The target was a bacterial transcriptional regulator of the Rrf2 family. The site was a patch of short helices and loops, rich in charged side chains, and the binder was an antibody Fv. All structures and binding outcomes described here came from computational predictions of the complex, not from experiments.

Target sequence: MKLITRNTDYAMRALCYIARQTKESVSAAEMVAALKIPRPFLRKILQILSGEGLLKSTKGQGGGFSLSSPKEKIFLTDLIRIFQSTIQLNECIFKKKICPNRSTCALKKEIDGIEQEVLGRLGRINIASLLKNGKAVSTRDKK

Starting Fv: VH: DVQLQESGPSLVKPSQTLSLTCSVTGDSITNQWWSWIRKFPGNRLEYMGYVDAKGRTVYNPSLKSRISITRDTSKNQYYLDLNSVTTEDTATYYCANDSLDYWGQGTLVTVSA VL: DIVLTQSPATLSVTPGNSVSLSCRASQSVDDLLHWYQQKSHESPRLLIKYANELQSGIPSRFSGSGSGTDFTLSINSVETEDFGMYFCQQSNGRTSTFGGGTKLEIK

Modelled complex:
């Protein structure tokens, strides 16, 4: 089962990296080095994100990127829409028309409920929530 | 520095459309997301909605059938239209970036016959 | 909608004393809770972002704490310039809501 494609994952990681930085903009070269994403893929992803209005690009040598919106307004479902067109949970988790039996109709009902819960949770994931979870895990408060 | 300024009529009659302009200087409106907020006479603030960097909009559900937020990138302005106003729409209207750290000075709009 | 309830509605304080203002959310907003000050005839001013991030240019006597549903704005040694309205705002979702405000006034 695959909820998120490579491009969606790379986009999410790039946006989280940019959102963590205290400086005004982040270069593509810096992100290549930090994220270990191949430069051609990262460049394409950054161009798509900028074209979708999620990133602002800064002119000049090397260039740079910053978020166009508050980090909590950039949702995972937005990225799935941009890079995957649709959420393919039904086709990734379960085959179409598992069985026409009455018992498989009851199972399909339970599976539809699970899918609705997954879609609901995905719809609440944004850059801010991912940064919070990452901070809680890394906890770099050594004093 | 980003600066925002609201402009428009200070008096609107009931059932008409309230129309306001926000003029943005110091940055292109295509570089951020922009919102409208209003403050009622009792000091209650209401988030009305936003327009994103590509012109897509999201509205407060309580206003969804009456509100429209648009922009003109060539003038670096974005707009609020609120249809079918009543006296309950009397408020000070603010434009702001959607991070809500840059605000206009606010404009009082009174809805009365 | 996520309802933010601020208490008290009015808080009278002698300058030099410290105060705490409460904001409670009807459901968890994680740390997506922000604090604003608004003085008469002025626009709101952002004080604290993400529950506890003091904004540039805001005096260090302001601090924020809390997560989930319970949040506090603290003002250590209130100065006369601090009197006015204080609002919390949550951004957990595509649209935001604000609290009803706390008026901070001279005792």
């Amino acid at each position: 089962m695959k909820l998120i494609t490579r491009n969606t994952d790379y986009a999410m990681r790039a946006l989280c990296y940019i959102a963590r930085q205290t400086k005004e903009s982040v270069s593509a070269a810096e992100m290549v080095a930090a994220l270990k994403i191949p430069r051609p893929f990262l460049r394409k992803i950054l161009q798509i994100l900028s074209g979708e209005g999620l990133l602002k690009s800064t002119k000049g040598q090397g260039g740079g990127f910053s978020l166009s919106s508050p980090k909590e307004k950039i949702f995972l479902t937005d990225l799935i829409r941009i890079f995957q067109s649709t959420i393919q949970l039904n086709e990734c988790i379960f085959k179409k028309k598992i069985c026409p039996n009455r018992s498989t109709c009851a199972l399909k009902k339970e599976i539809d409920g699970i899918e609705q819960e997954v879609l609901g949770r995905l719809g609440r994931i944004n850059i801010a929530s991912l940064l919070k979870n990452g901070k809680a895990v890394s906890t770099r408060d050594k004093k | 520095d980003v600066q925002l300024q609201e402009s428009g009529p200070s008096l609107v009659k009931p059932s008409q459309t309230l129309s306001l302009t926000c003029s943005v200087t110091g940055d292109s409106i295509t570089n951020q997301w922009w919102s409208w907020i209003r403050k009622f006479p009792g000091n209650r603030l209401e988030y009305m909605g936003y327009v994103d960097a590509k012109g897509r909009t999201v509205y407060n559900p309580s206003l969804k059938s009456r509100i429209s937020i648009t922009r003109d990138t060539s003038k670096n302005q974005y707009y609020l239209d609120l249809n079918s106003v009543t006296t309950e729409d009397t408020a000070t209207y603010y434009c702001a970036n959607d991070s809500l750290d840059y605000w206009g000075q606010g404009t009082l709009v009174t809805v009365s016959a | 909608d996520i309802v933010l309830t601020q208490s008290p509605a009015t808080l009278s304080v002698t300058p030099g004393n410290s105060v705490s203002l409460s904001c409670r959310a009807s459901q968890s907003v994680d740390d997506l809770l922000h604090w604003y000050q608004q003085k008469s005839h002025e626009s709101p001013r952002l004080l604290i972002k993400y529950a506890n991030e003091l904004q540039s240019g805001i005096p260090s006597r302001f601090s924020g704490s809390g997560s989930g549903t319970d949040f506090t704005l603290s003002i250590n040694s209130v100065e006369t310039e601090d009197f006015g309205m204080y609002f919390c705002q949550q951004s957990n979702g595509r649209t935001s809501t604000f609290g009803g405000g706390t008026k901070l006034e001279i005792k």

HC and LC mark the antibody's heavy and light chains, and residues without a prefix belong to the target. Numbering runs sequentially along each chain and follows no antibody scheme.

The site comprised the stretch from S50 to L54, the strand residue K56, the run from S68 to K73, and F75, T77, D78, R81 and K132. In the starting design, HC W33 lay against L54, S68, S69 and K73, while LC L32, LC Y50 and LC S91 gathered around E72. LC R94 formed a salt bridge with D78.

## Design 1

The replacements were HC A53→T and LC H34→S. The alanine, in CDR-H2, rested against G53, and the histidine, in CDR-L1, grazed E72. The design ranked lower than the start, and its binding position could not be modelled reliably. A branched threonine may have crowded the target backbone, though losing the histidine could also have mattered.

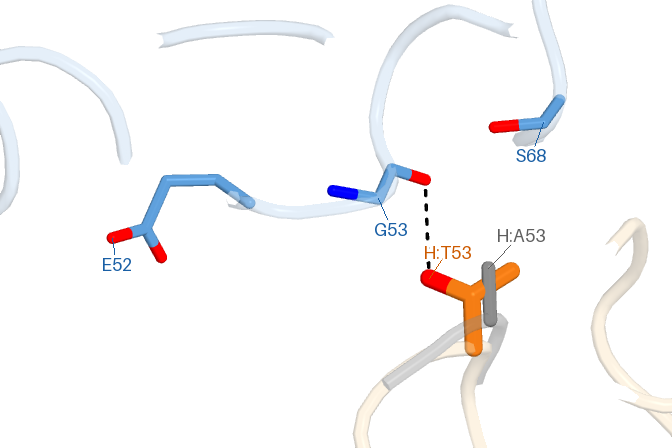
HC A53→T is shown near E52, G53 and S68, with the old side chain gray, the new one orange and the target's residues blue. Dashes in these pictures mark polar contacts in a single prediction; the text goes by what most predictions agree on, which may be fewer bonds.

## Design 2

HC K54→R changed a CDR-H2 lysine lying along G51, E52 and G53, and LC G93→A changed a CDR-L3 glycine just within reach of K73 and F75. The pair ranked lower and gave no dependable complex. Both replacements added bulk, and the second also restricted the loop's backbone, so either could have disturbed the fit.

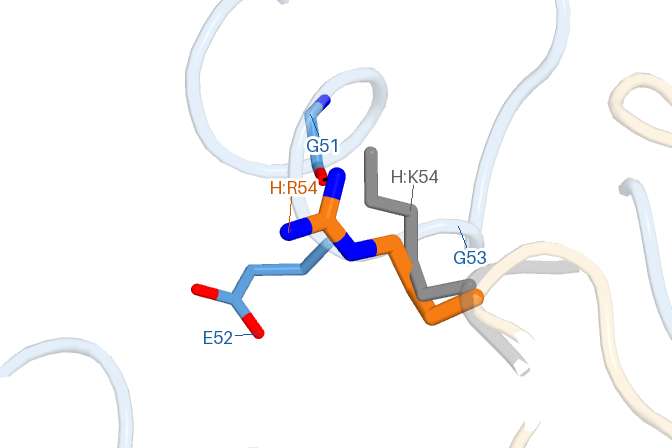
HC K54→R is shown beside G51, E52 and G53.

## Design 3

HC I29→V in CDR-H1 was combined with HC D52→Q in CDR-H2. Neither original residue had a consistent contact with the target. This design was predicted to bind more tightly and became the running best.

The new residues made no consistent contact either, but their surroundings shifted. HC Y47, in the framework, gained a hydrogen bond to K73. HC R56 gave up its hydrogen bond and salt bridge to E52 and settled against R81, and HC K54 left G53. Removing a negative charge near the target's acidic residues may have helped, but the contacts did not clearly explain the gain.

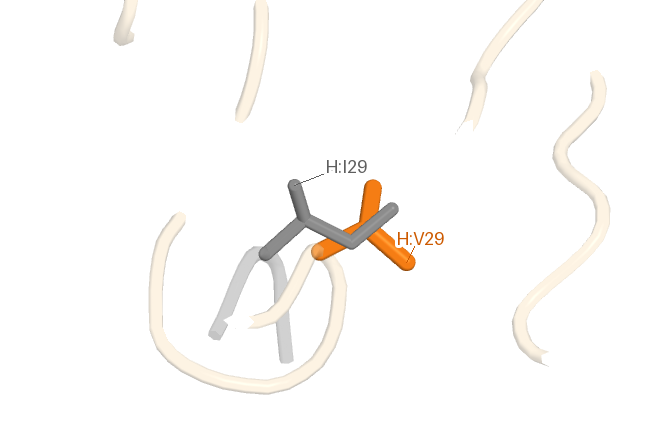
HC I29→V is shown with no target residue close enough to be drawn.

## Design 4

HC K54→R, at a lysine now touching G51 and E52, was paired with LC R94→K. That CDR-L3 arginine lay against F75, bridged to D78, and hydrogen-bonded to T77 and, through its backbone, to K73. The result ranked below the running best.

HC R54 stayed against E52 and bonded to the backbone of G51, but LC K94 held none of the arginine's contacts. Lysine keeps the charge while lacking the flat guanidinium group that can engage several partners at once. That loss was a plausible cause, although HC R54 had now appeared in two lower-ranking designs.

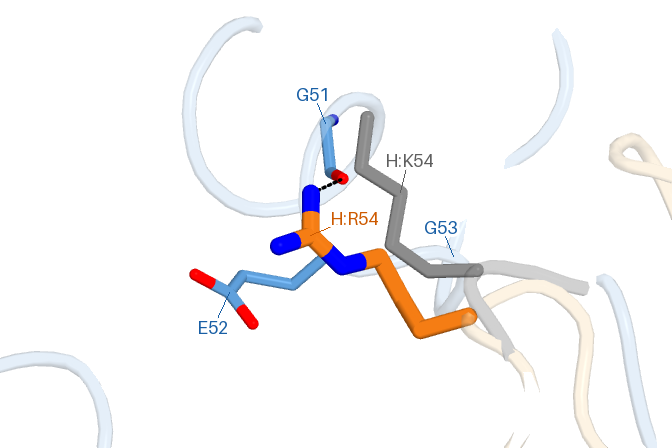
HC K54→R is shown with G51, E52 and G53.

## Design 5

LC H34→T and LC S96→T altered residues that only brushed E72 and K73, respectively. The design ranked far lower, with no trustworthy docking arrangement. Such faint contacts did not account for so large a drop. Both designs that replaced LC H34 had fared worse, hinting at a role in supporting the binding loops.

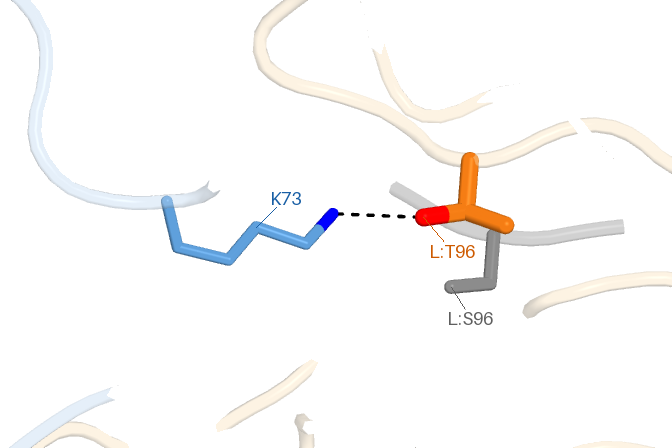
LC S96→T is shown next to K73.

## Design 6

HC D27→P replaced a CDR-H1 aspartate at the fringe of K56, and HC A53→F replaced the alanine against G53. Predicted binding was much weaker, and the Fv's placement became uncertain. A phenyl ring may not have fitted so close to the target backbone, and proline could have distorted CDR-H1.

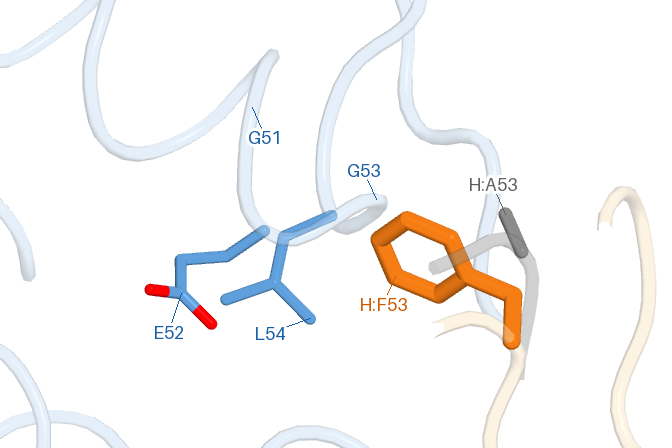
HC A53→F is shown among G51, E52, G53 and L54.

## Design 7

HC N31 in CDR-H1 leaned on K56, and HC Y50 in CDR-H2 lightly touched K73. With HC N31→E and HC Y50→F, the design fell far below the running best and yielded no reliable structure of the complex. Glutamate might have been expected to suit a nearby lysine, but any such attraction did not offset the cost of its longer side chain or of the missing tyrosine hydroxyl.

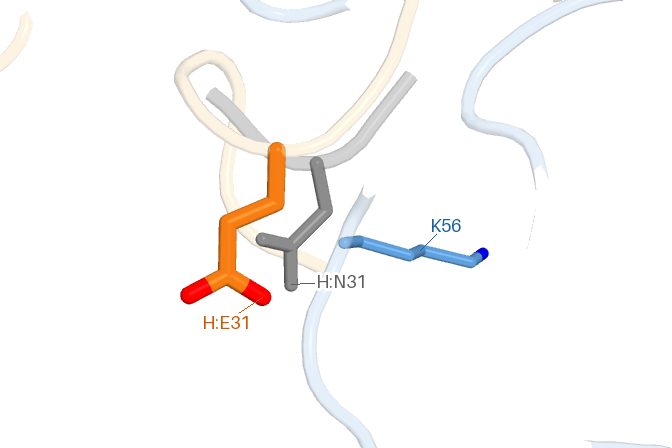
HC N31→E is shown near K56, with the variant laid onto the earlier design's pose.

## Design 8

HC Y50→I removed the ring near K73, while HC S99→N lengthened a CDR-H3 serine that skimmed P70. The ranking was essentially unchanged, so design 3 remained the running best.

HC N99 pressed against P70 and hydrogen-bonded to the backbone of S68, whereas HC I50 made no lasting contact. HC W33 and HC A53 shifted from G53 to E52, HC R56 regained its salt bridge with E52, and HC Y47 lost its bond to K73. The gains and losses appeared to cancel.

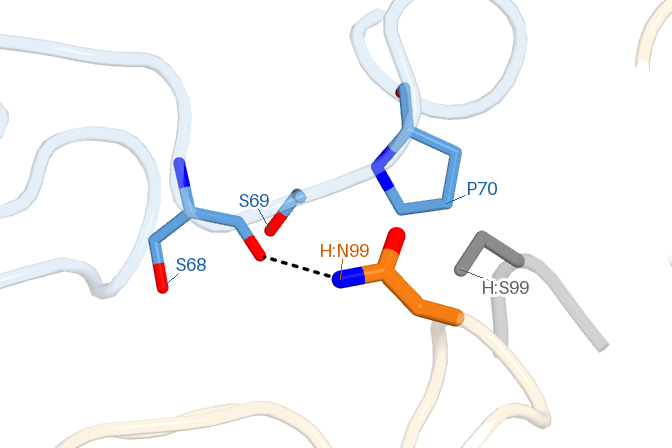
HC S99→N is shown alongside S68, S69 and P70.

## Design 9

LC D30→E extended the CDR-L1 aspartate that formed a salt bridge with K132. LC Y50→W enlarged the CDR-L2 tyrosine that lay across K71 and E72 and hydrogen-bonded to E72. This combination was predicted to bind far more weakly, and no convincing complex emerged. Although charge and aromatic character were preserved, these contacts may have depended on the aspartate's short reach or the tyrosine's hydroxyl.

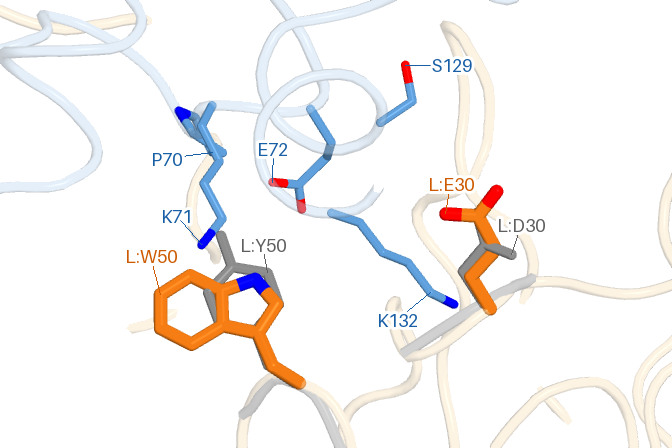
LC Y50→W and LC D30→E are shown with P70, K71, E72, S129 and K132, with the variant laid onto the earlier design's pose.

## Design 10

HC A53→Y and LC D30→W placed aromatic rings at the residues facing G53 and K132. The design ranked far lower and could not be docked with confidence. Tryptophan could not supply the salt bridge, and tyrosine probably crowded G53. Every larger residue tried at HC position 53 had accompanied a decline, though always alongside another replacement.

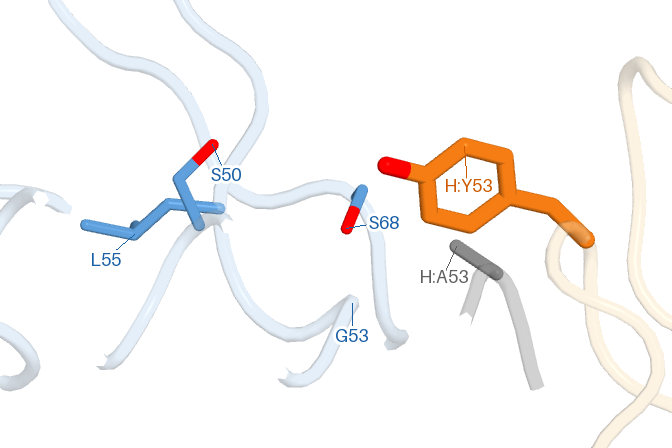
HC A53→Y is shown near S50, G53, L55 and S68.

## Design 11

HC Q32→Y changed a CDR-H1 glutamine in marginal contact with K56 and S68, and HC S99→G removed the side chain beside P70. The design ranked higher, and both replacements were carried forward.

HC Y32 hydrogen-bonded to K56, HC G99 stayed in faint contact with P70, and the bond from HC Y47 to K73 disappeared. The tyrosine's reach offered one explanation, and glycine may also have let CDR-H3 settle more comfortably.

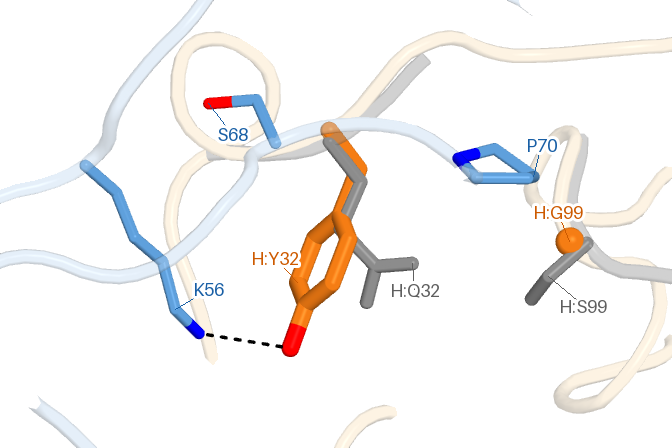
HC Q32→Y and HC S99→G are shown with K56, S68 and P70.

## Design 12

HC R56→Q and HC V58→Y both fell in CDR-H2. The arginine sat against R81, positive charge beside positive charge, while the valine had no regular partner. Predicted binding was far tighter, making this the running best.

HC Q56 kept the contact with R81 without the repulsion, and HC Y58 just reached D78. HC Q52 now hydrogen-bonded to D78, and HC Y50 closed onto K73. HC W33 moved its hydrogen bond from the backbone of G53 to that of E52 and left S69, while HC N31 left K56. Relief of the charge clash probably helped the loop seat, although the new tyrosine may have contributed.

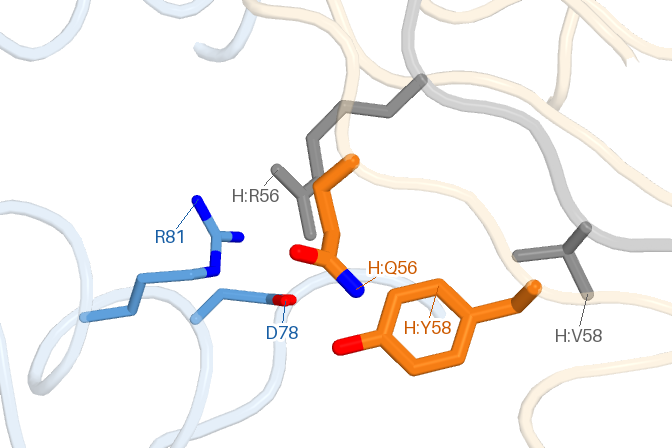
HC R56→Q and HC V58→Y are shown facing D78 and R81.

## Design 13

HC N31→R replaced an asparagine whose backbone hydrogen-bonded to S68. HC D98→F replaced a CDR-H3 aspartate that sat against S69 and hydrogen-bonded to it. The design ranked lower.

HC R31 merely grazed G53, and HC F98 lay against P70 and K73, while HC Y50 lost touch with K73. New hydrogen bonds from HC Y58 to D78 and from the backbone of LC G93 to K73 apparently did not make up for those lost at S68 and S69.

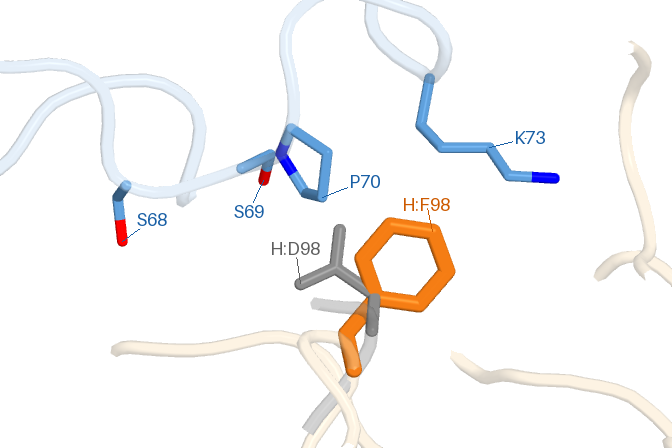
HC D98→F is shown with S68, S69, P70 and K73.

## Design 14

HC Q56→R and HC G99→S restored the starting residues at the glutamine against R81 and the glycine near P70. This design was predicted to bind more weakly than the running best.

HC S99 fitted against P70, and HC W33 added contacts with S69 and K73, but HC R56 again placed a positive charge beside R81. The result supported repulsion as a cause, without separating it from the serine's effect.

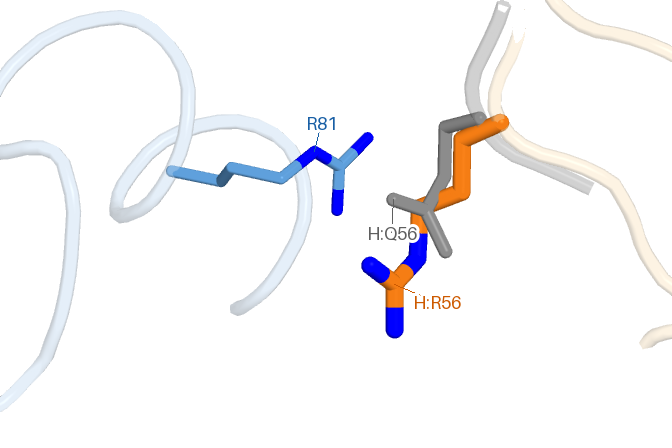
HC Q56→R is shown beside R81.

## Design 15

HC Q52→D changed the glutamine that hydrogen-bonded to D78 and R81, and HC G99→S again added a side chain near P70. The design ranked far lower.

HC D52 only brushed R81, and HC S99 rested on P70. HC Y58 gained a bond to R81, but HC Q56 lost contact with it and HC Y50 left K73. Glutamine can donate a hydrogen bond to an acid and accept one from an arginine, whereas aspartate is shorter and would be repelled by D78. This probably explained much of the drop, since design 14 shared the serine and fell less.

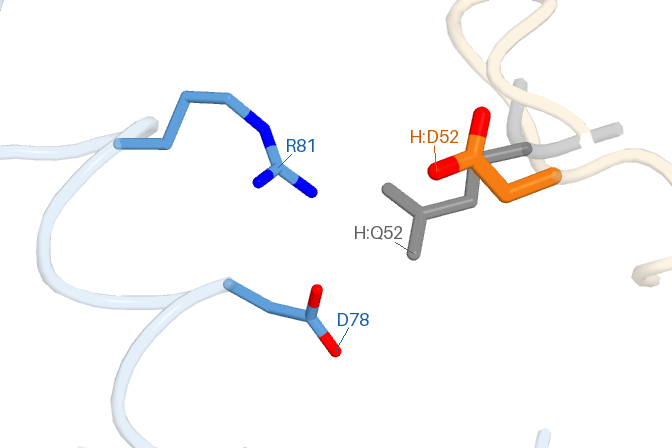
HC Q52→D is shown near D78 and R81.

## What the predictions favored

Design 12 was the best overall, ranking far above the start with a confidently modelled interface. It carried HC I29→V, HC Q32→Y, HC D52→Q, HC R56→Q, HC V58→Y and HC S99→G, and its light chain was unchanged.

Final Fv: VH: DVQLQESGPSLVKPSQTLSLTCSVTGDSVTNYWWSWIRKFPGNRLEYMGYVQAKGQTYYNPSLKSRISITRDTSKNQYYLDLNSVTTEDTATYYCANDGLDYWGQGTLVTVSA VL: DIVLTQSPATLSVTPGNSVSLSCRASQSVDDLLHWYQQKSHESPRLLIKYANELQSGIPSRFSGSGSGTDFTLSINSVETEDFGMYFCQQSNGRTSTFGGGTKLEIK

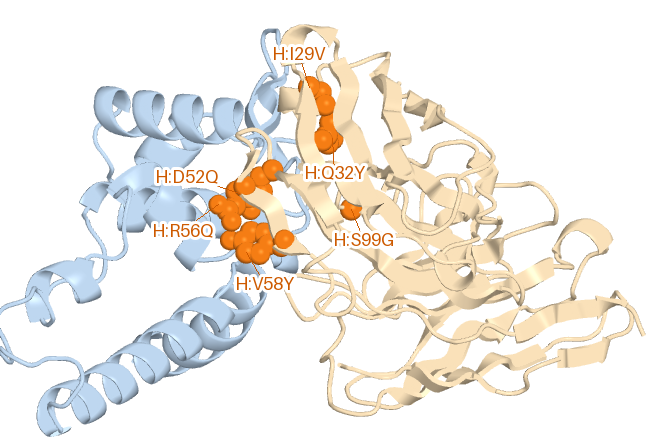
The whole final complex is shown with the target pale blue, the binder pale orange and the side chains that differ from the start as orange spheres.

Because replacements always came in pairs, each single-position preference remained an inference. At the oppositely charged D78 and R81, the predictions favored neutral, polar side chains: HC Q52 bonding to both and HC Q56 lying against R81. Around E52 and L54 they favored HC W33, a small HC A53 and HC K54. Along S68 to K73 they favored HC N31, HC Y32 and HC D98, with glycine at HC position 99 and with HC Y47 and HC Y50 meeting K73.

On the light chain, the favored contacts were the original ones: LC D30 with K132, LC L32, LC Y50 and LC S91 around E72, and LC R94 spanning K73, F75, T77 and D78. The predictions argued against a positive charge at HC position 56, an acid at HC position 52 and added bulk at HC position 53. They also gave reason to avoid even conservative replacements of LC D30, LC Y50 and LC R94, where shape appeared to matter as well as chemical class.